A glutamate on one helix of the target, the S-adenosylmethionine decarboxylase proenzyme from Atribacterota, met two arginines and a tyrosine of the starting nanobody. More acidic residues surrounded it, beside a patch of leucine and aromatic side chains. All structures and outcomes here were computed, by predicting each complex and scoring its interface, and none was measured.

The target: MEKEYLAKHLMIEIINSSFLNDAELMEDFLTNAAHLFGSEILVLKVHQFHPHGLSALMIMPESHIAVHTWPEYQFASMDIFLKASSEPSQSLPLIKKYFHPEDVKIAELERGIN

The starting nanobody: QVQLVESGGALVQPGGSLRLSCAASGFTSDIFSHRWYRQAPGKEREWVAGISGFTGYKSYEDSVEGRFTISRDDARNTVYLQMNSLKPEDTAVYYCTKWEFDEDTGFPKRYWGQGTQVTVSS

In silico complex, binder last:
């Protein structure tokens, strides 16, 4: 039976990365992710906490990426919520290229009216 | 080989204008933003402005917004910072910077130019 859903939501744990505390690098990752998904950027904000840590949100049509980082644990939590015509897992090679983690753990949900 | 070269710094009077240039060469990725930083004597280097690599999205530090404009010329591989209504507080060495993937490690690495001096004094 063909699945009917409105969005895919990929939850990502980025484990053991030393590249999680630079707001400029995070911004560049997010803009490349939007390009990868063929999407325009409606809002992009990366907030740098002191002494460390980032919170970021990128809004795209019917889609978003949210990120929180804990550089002291070399850990980040990322949500990629894309409209159903897009595949969030396409971003996994990009995540590895930008952040060089030792491990990436994922969970994916189909969202909306079945 | 990655290189960034700033130019255009000068001595100007308060209220004056300058345009800085940052010529980039050797960058193979177009996804990283070009950014301007500045460092005043005895102070930490601070971010001034940025322009996204492929979308052209521009951002500014609060104290320069409305006075400074970042732009780029893709044909010349050059980024500009137009600085208007200059104040003594804008006196600094101005640096351009960009990230690129290191050819040997693949890690993202930040590259800096050598800087150009802007002095605003009466």
């Amino acid at each position: 039976m063909e699945k009917e859903y409105l969005a895919k939501h990929l939850m990502i744990e980025i484990i053991n990365s030393s590249f999680l505390n630079d707001a400029e690098l995070m911004e560049d990752f997010l803009t490349n992710a939007a390009h990868l998904f063929g999407s325009e950027i409606l809002v992009l904000k990366v907030h740098q906490f002191h002494p460390h840590g980032l919170s970021a949100l990128m809004i795209m049509p019917e889609s978003h990426i949210a990120v929180h980082t804990w550089p002291e644990y070399q850990f980040a939590s990322m949500d990629i919520f894309l409209k159903a015509s897009s595949e969030p897992s396409q971003s996994l090679p990009l995540i590895k290229k930008y952040f060089h983690p030792e491990d990436v753990k994922i969970a994916e949900l189909e969202r909306g009216i079945n | 080989q990655v290189q960034l070269v700033e130019s255009g710094g000068a001595l100007v009077q308060p209220g004056g204008s300058l345009r800085l240039s940052c010529a980039a060469s050797g960058f193979t990725s177009d996804i990283f933003s070009h950014r301007w930083y500045r460092q005043a004597p005895g102070k930490e280097r601070e971010w001034v402005a940025g322009i996204s690599g492929f979308t052209g999205y521009k951002s500014y530090e609060d104290s320069v917004e409305g006075r400074f404009t970042i732009s780029r010329d893709d044909a010349r591989n050059t980024v500009y910072l137009q600085m208007n209504s200059l104040k003594p507080e804008d006196t600094a060495v101005y640096y351009c910077t960009k990230w690129e993937f290191d050819e040997d490690t693949g890690f993202p690495k930040r590259y800096w130019g050598q800087g150009t001096q802007v002095t605003v004094s009466s």

Residues were numbered sequentially along each chain, without an antibody scheme. Each change was made in the parent sequence, meaning the best design up to that point.

## R35Q

In the binder's CDR1, R35 formed salt bridges with target E24, E27 and D28 and hydrogen-bonded to the E24 backbone. With R35Q, the design was inferior by the score. Its pose was uncertain, but a neutral amide could not have kept those salt bridges.

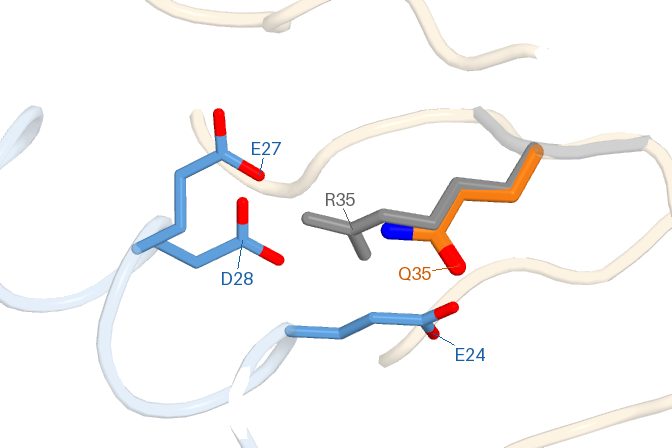
R35Q laid onto the parent's pose, with the old side chain gray, the new one orange, and target E24, E27 and D28 blue. Each close-up shows one of several predicted models, with close polar atoms joined by dashes; a bond that most other predictions lack is treated as absent in the text.

## W99R

W99R replaced a CDR3 tryptophan that rested against target D22 and L25. The modelled interaction got weaker. No reliable pose emerged, so contacts could not explain why.

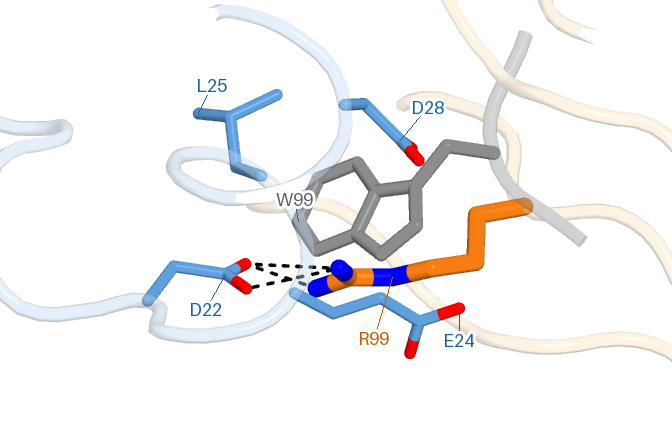
W99R with target D22, E24, L25 and D28.

## P108Y

Further along CDR3, P108 nestled against target F19 and L25. P108Y proved inferior by the score, and the binder's placement was doubtful. Proline's compact ring and restricted backbone may have suited this spot.

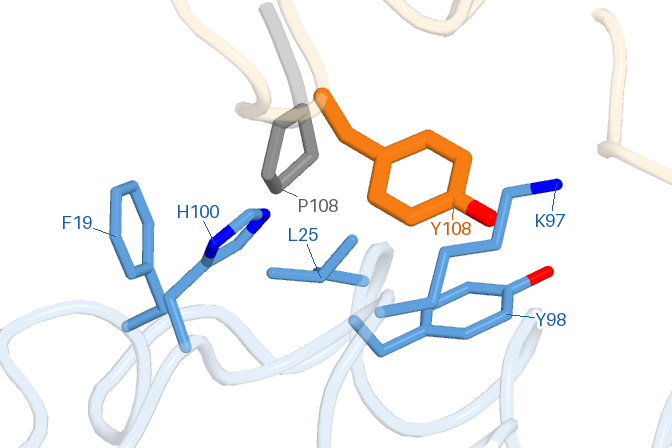
P108Y laid onto the parent's pose, near target F19, L25 and Y98.

## W99F

W99F put a smaller aromatic ring where tryptophan had touched target D22 and L25. The modelled interaction got much stronger, and this design became the parent sequence. Phenylalanine kept both contacts and added target E24, perhaps because it fitted the space more comfortably.

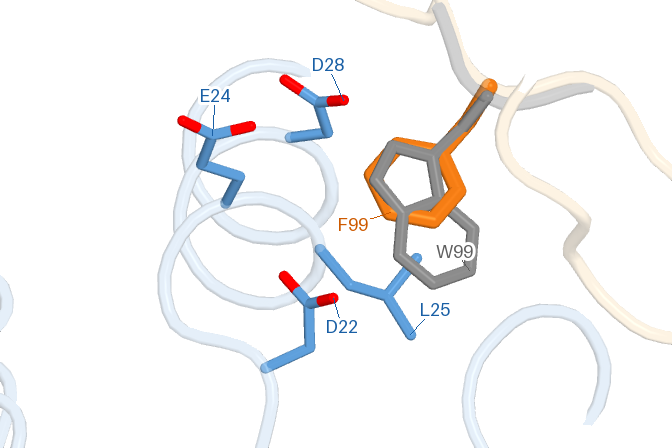
W99F with target D22, E24, L25 and D28.

## F107R

The ring of F107, in CDR3, lay against target F19 and H100. F107R was far inferior by the score. Arginine still reached both, although binder F101 lost target Y98. A charged side chain was probably a poor substitute in this aromatic cluster.

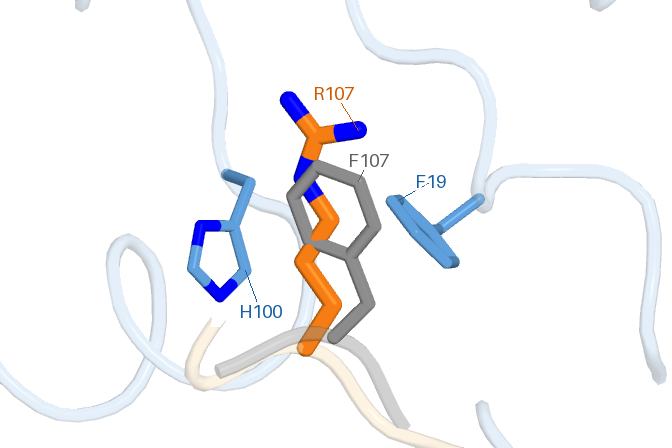
F107R with target F19 and H100.

## R35K

R35K kept a positive charge where arginine had bridged target E24, E27 and D28. The modelled interaction got much weaker, with no dependable pose. Charge alone was apparently insufficient, since arginine's broad guanidinium can engage several partners in a geometry that lysine cannot copy.

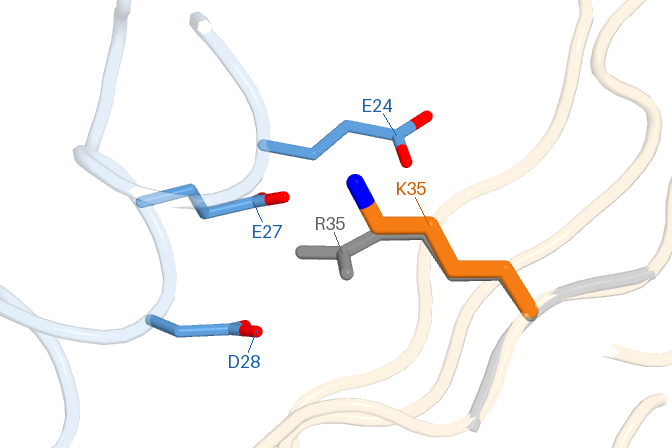
R35K laid onto the parent's pose, near target E24, E27 and D28.

## I31L

I31L moved the branch point of a CDR1 side chain that touched target N32 and Y98. This design was superior by the score and became the parent sequence. Leucine kept both contacts and reached target K97, while its backbone hydrogen-bonded to N32 and Y98. Binder F32 also gained target L25, and binder T55 gained target H35. Branching farther from the backbone may have let the loop settle closer.

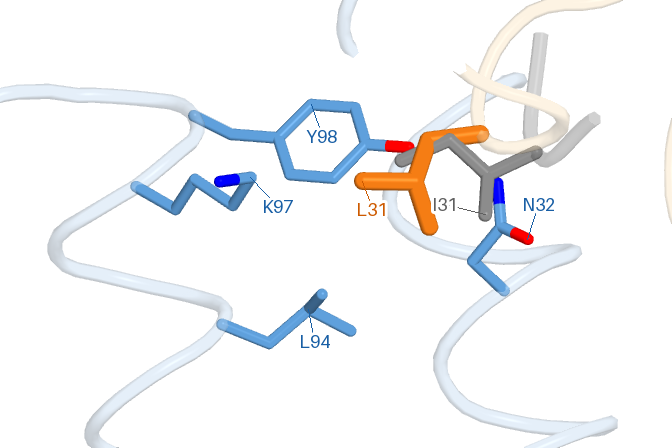
I31L with target N32, L94, K97 and Y98.

## F32M

Next door, binder F32 sat against target L25, D28 and Y98. With F32M, the modelled interaction got weaker. Methionine found no lasting contact, and binder L31 lost target K97 and its hydrogen bond to Y98. The ring probably helped seat its neighbour too.

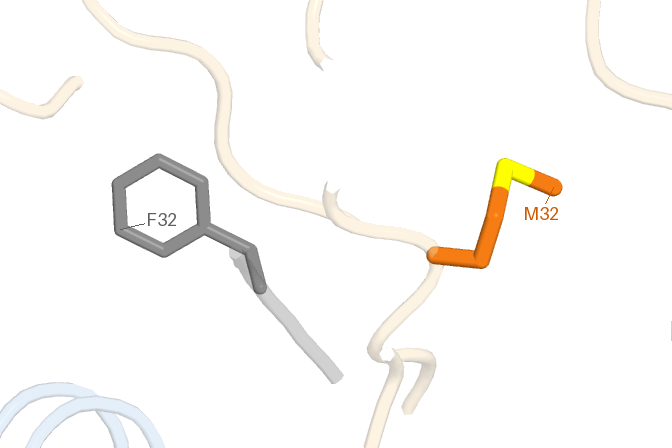
F32M, with the parent binder laid onto the new pose and no target residue close enough to draw.

## T55N

In CDR2, T55N replaced a threonine that touched target H35. The design was about level by the score, so the parent sequence stayed. Asparagine only grazed target T31, and binder Y57 lost target I41 and L44, apparently at little cost.

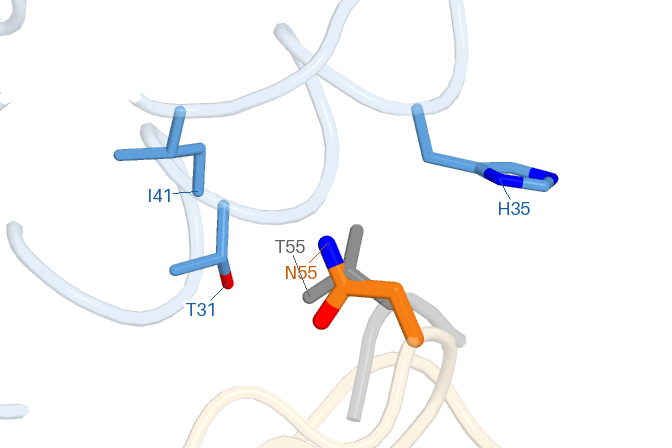
T55N with target T31, H35 and I41.

## F32P

F32P put proline in place of the CDR1 ring that met target L25, D28 and Y98. The result was inferior by the score. Proline made no consistent contact, and binder L31 lost target N32 and K97, again suggesting that the ring supported the loop.

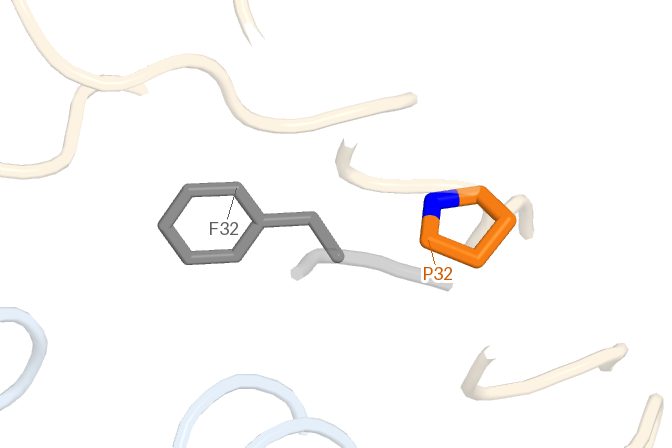
F32P, with the parent binder laid onto the new pose and no target residue near enough to show.

## Y57P

Y57, in CDR2, leaned on target I41 and L44. After Y57P, the modelled interaction was essentially unchanged, and the parent sequence kept its tyrosine. Proline had no stable partner, so those contacts seemed dispensable in this design.

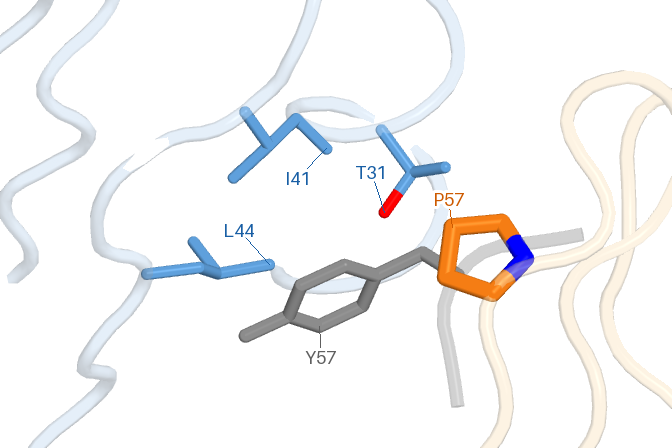
Y57P with target T31, I41 and L44.

## R110G

R110G removed a CDR3 side chain that formed salt bridges with target D22 and E24. By the score, the design was far inferior. Glycine held no contact, and binder Y57 lost target L44. Lost charge pairing was the likely cause, perhaps compounded by a looser backbone.

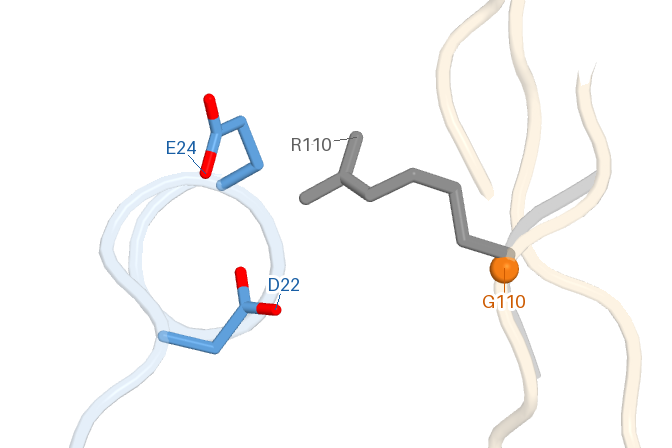
R110G with target D22 and E24.

## R35S

R35S placed a small hydroxyl side chain where arginine had engaged target E24, E27 and D28. The modelled interaction got weaker. Serine hydrogen-bonded to E24, and binder W47 came against that glutamate too, but these contacts apparently could not replace the salt bridges.

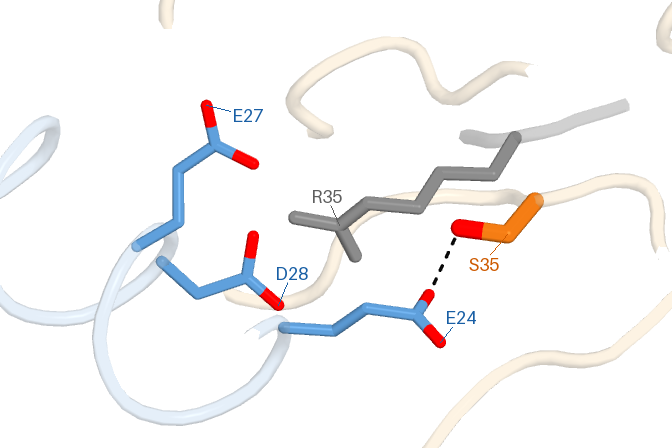
R35S with target E24, E27 and D28.

## L31Y

L31Y enlarged the CDR1 residue lying against target N32, K97 and Y98. The modelled interaction got stronger, and this became the parent sequence. Tyrosine kept all three neighbours and extended to target L94, retaining the backbone hydrogen bond to Y98 but not to N32. The broader packing presumably outweighed that loss and the separation of binder F99 and R110 from target D22.

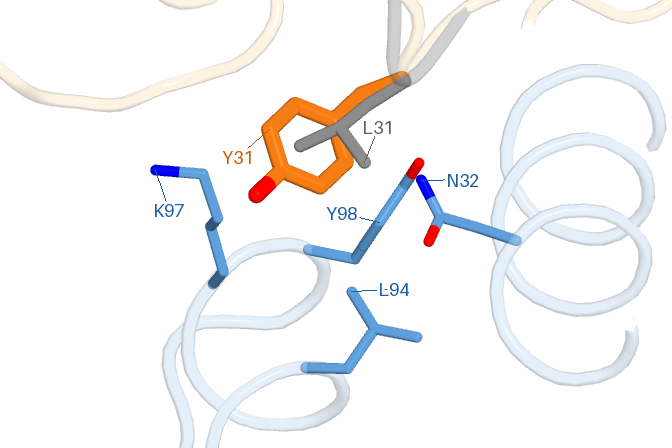
L31Y with target N32, L94, K97 and Y98.

## P108G

P108G took away the CDR3 ring that touched target F19 and L25. This design was far inferior by the score and could not be placed reliably. As with tyrosine here, losing proline's shape and stiffness was a plausible cause.

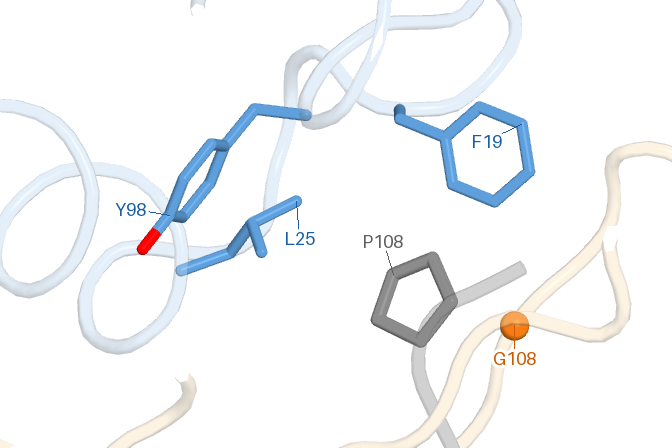
P108G with target F19, L25 and Y98.

## F99R

Binder F99 now touched only target L25. F99R was roughly equal by the score and was not carried forward. Arginine formed salt bridges with target D22 and E24, while binder F32 lost target Y98 and binder R35 lost its bond to the E24 backbone. Gains and losses may have cancelled. Arginine had earlier fared worse than tryptophan, so its effect seemed to depend on the surrounding sequence.

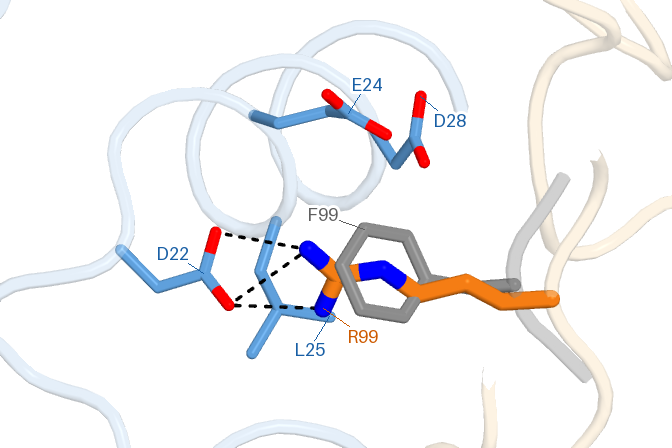
F99R with target D22, E24, L25 and D28.

## Y57A

Y57A trimmed the CDR2 tyrosine, which by now contacted target T31, I41 and L44. The modelled interaction got much weaker. The pose shifted, bringing alanine against target H35. Binder Y31 lost its packing with target N32 and L94 and its bond to Y98, although it and binder S52 formed new hydrogen bonds. The shift may have caused the decline, but the contacts did not explain why proline had been tolerated in the earlier parent sequence.

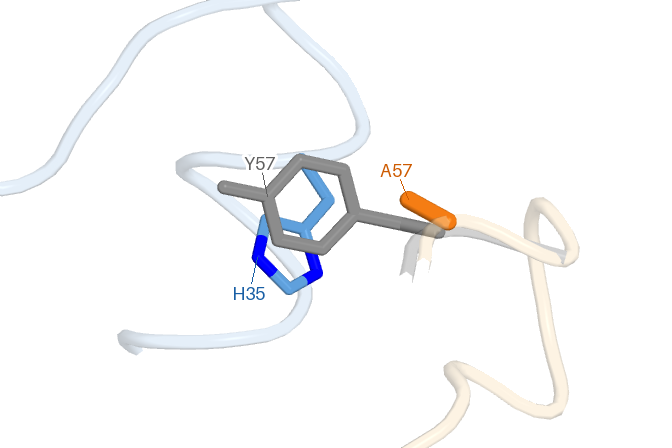
Y57A near target H35, with the parent binder laid onto the new pose.

## F101N

In CDR3, F101 pressed against target K97 and Y98. F101N was far inferior by the score. The pose was unresolved, though a small polar amide was unlikely to replace the ring's nonpolar packing.

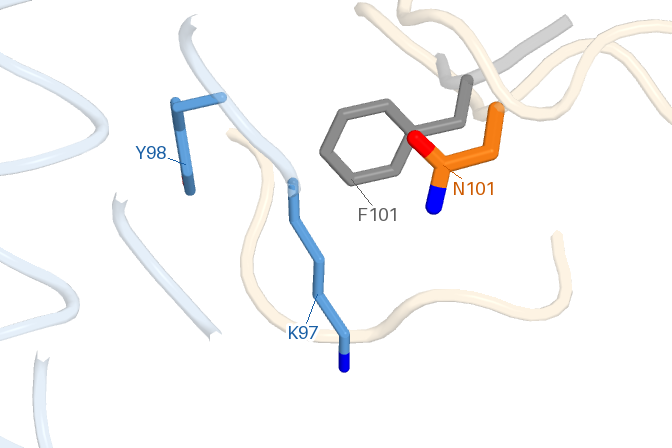
F101N with target K97 and Y98.

## What the predictions favored

The best design carried W99F and I31Y, the latter by way of leucine. It was far superior to the start by the score, with a confidently predicted interface.

Its sequence: QVQLVESGGALVQPGGSLRLSCAASGFTSDYFSHRWYRQAPGKEREWVAGISGFTGYKSYEDSVEGRFTISRDDARNTVYLQMNSLKPEDTAVYYCTKFEFDEDTGFPKRYWGQGTQVTVSS

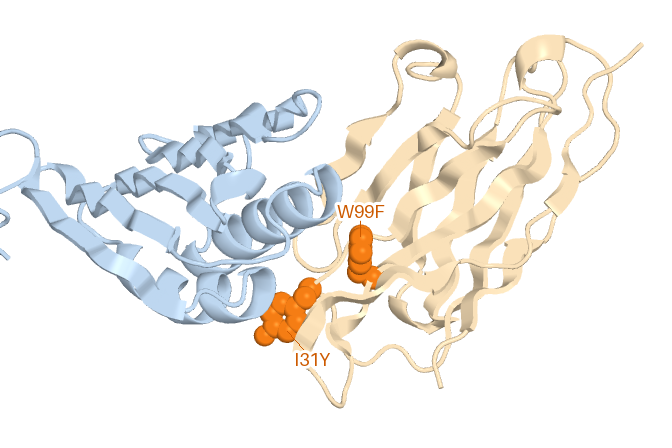
The whole final complex, with the target pale blue, the binder pale orange, and side chains that differ from the start as orange spheres.

At the target's acidic patch of E24, E27 and D28, the predictions favored arginine at binder positions 35 and 110. Binder S33 and Y37 added hydrogen bonds there but were never varied.

Along the target's L25, L94, K97 and Y98, they favored aromatic binder residues: tyrosine at 31 and phenylalanine at 32, 99 and 101. Position 99 did much better with phenylalanine than with tryptophan, and accepted arginine in the final background. Around target F19 and H100, they favored binder F107 followed by the rigid P108.

CDR2 tolerated T55N and Y57P in an earlier parent sequence, but Y57A argued for keeping that tyrosine. The other changes to avoid were replacing R35, even with lysine, stripping the side chain from R110, giving up the rings at 32, 101 or 107, and exchanging P108 for something bulkier or more flexible.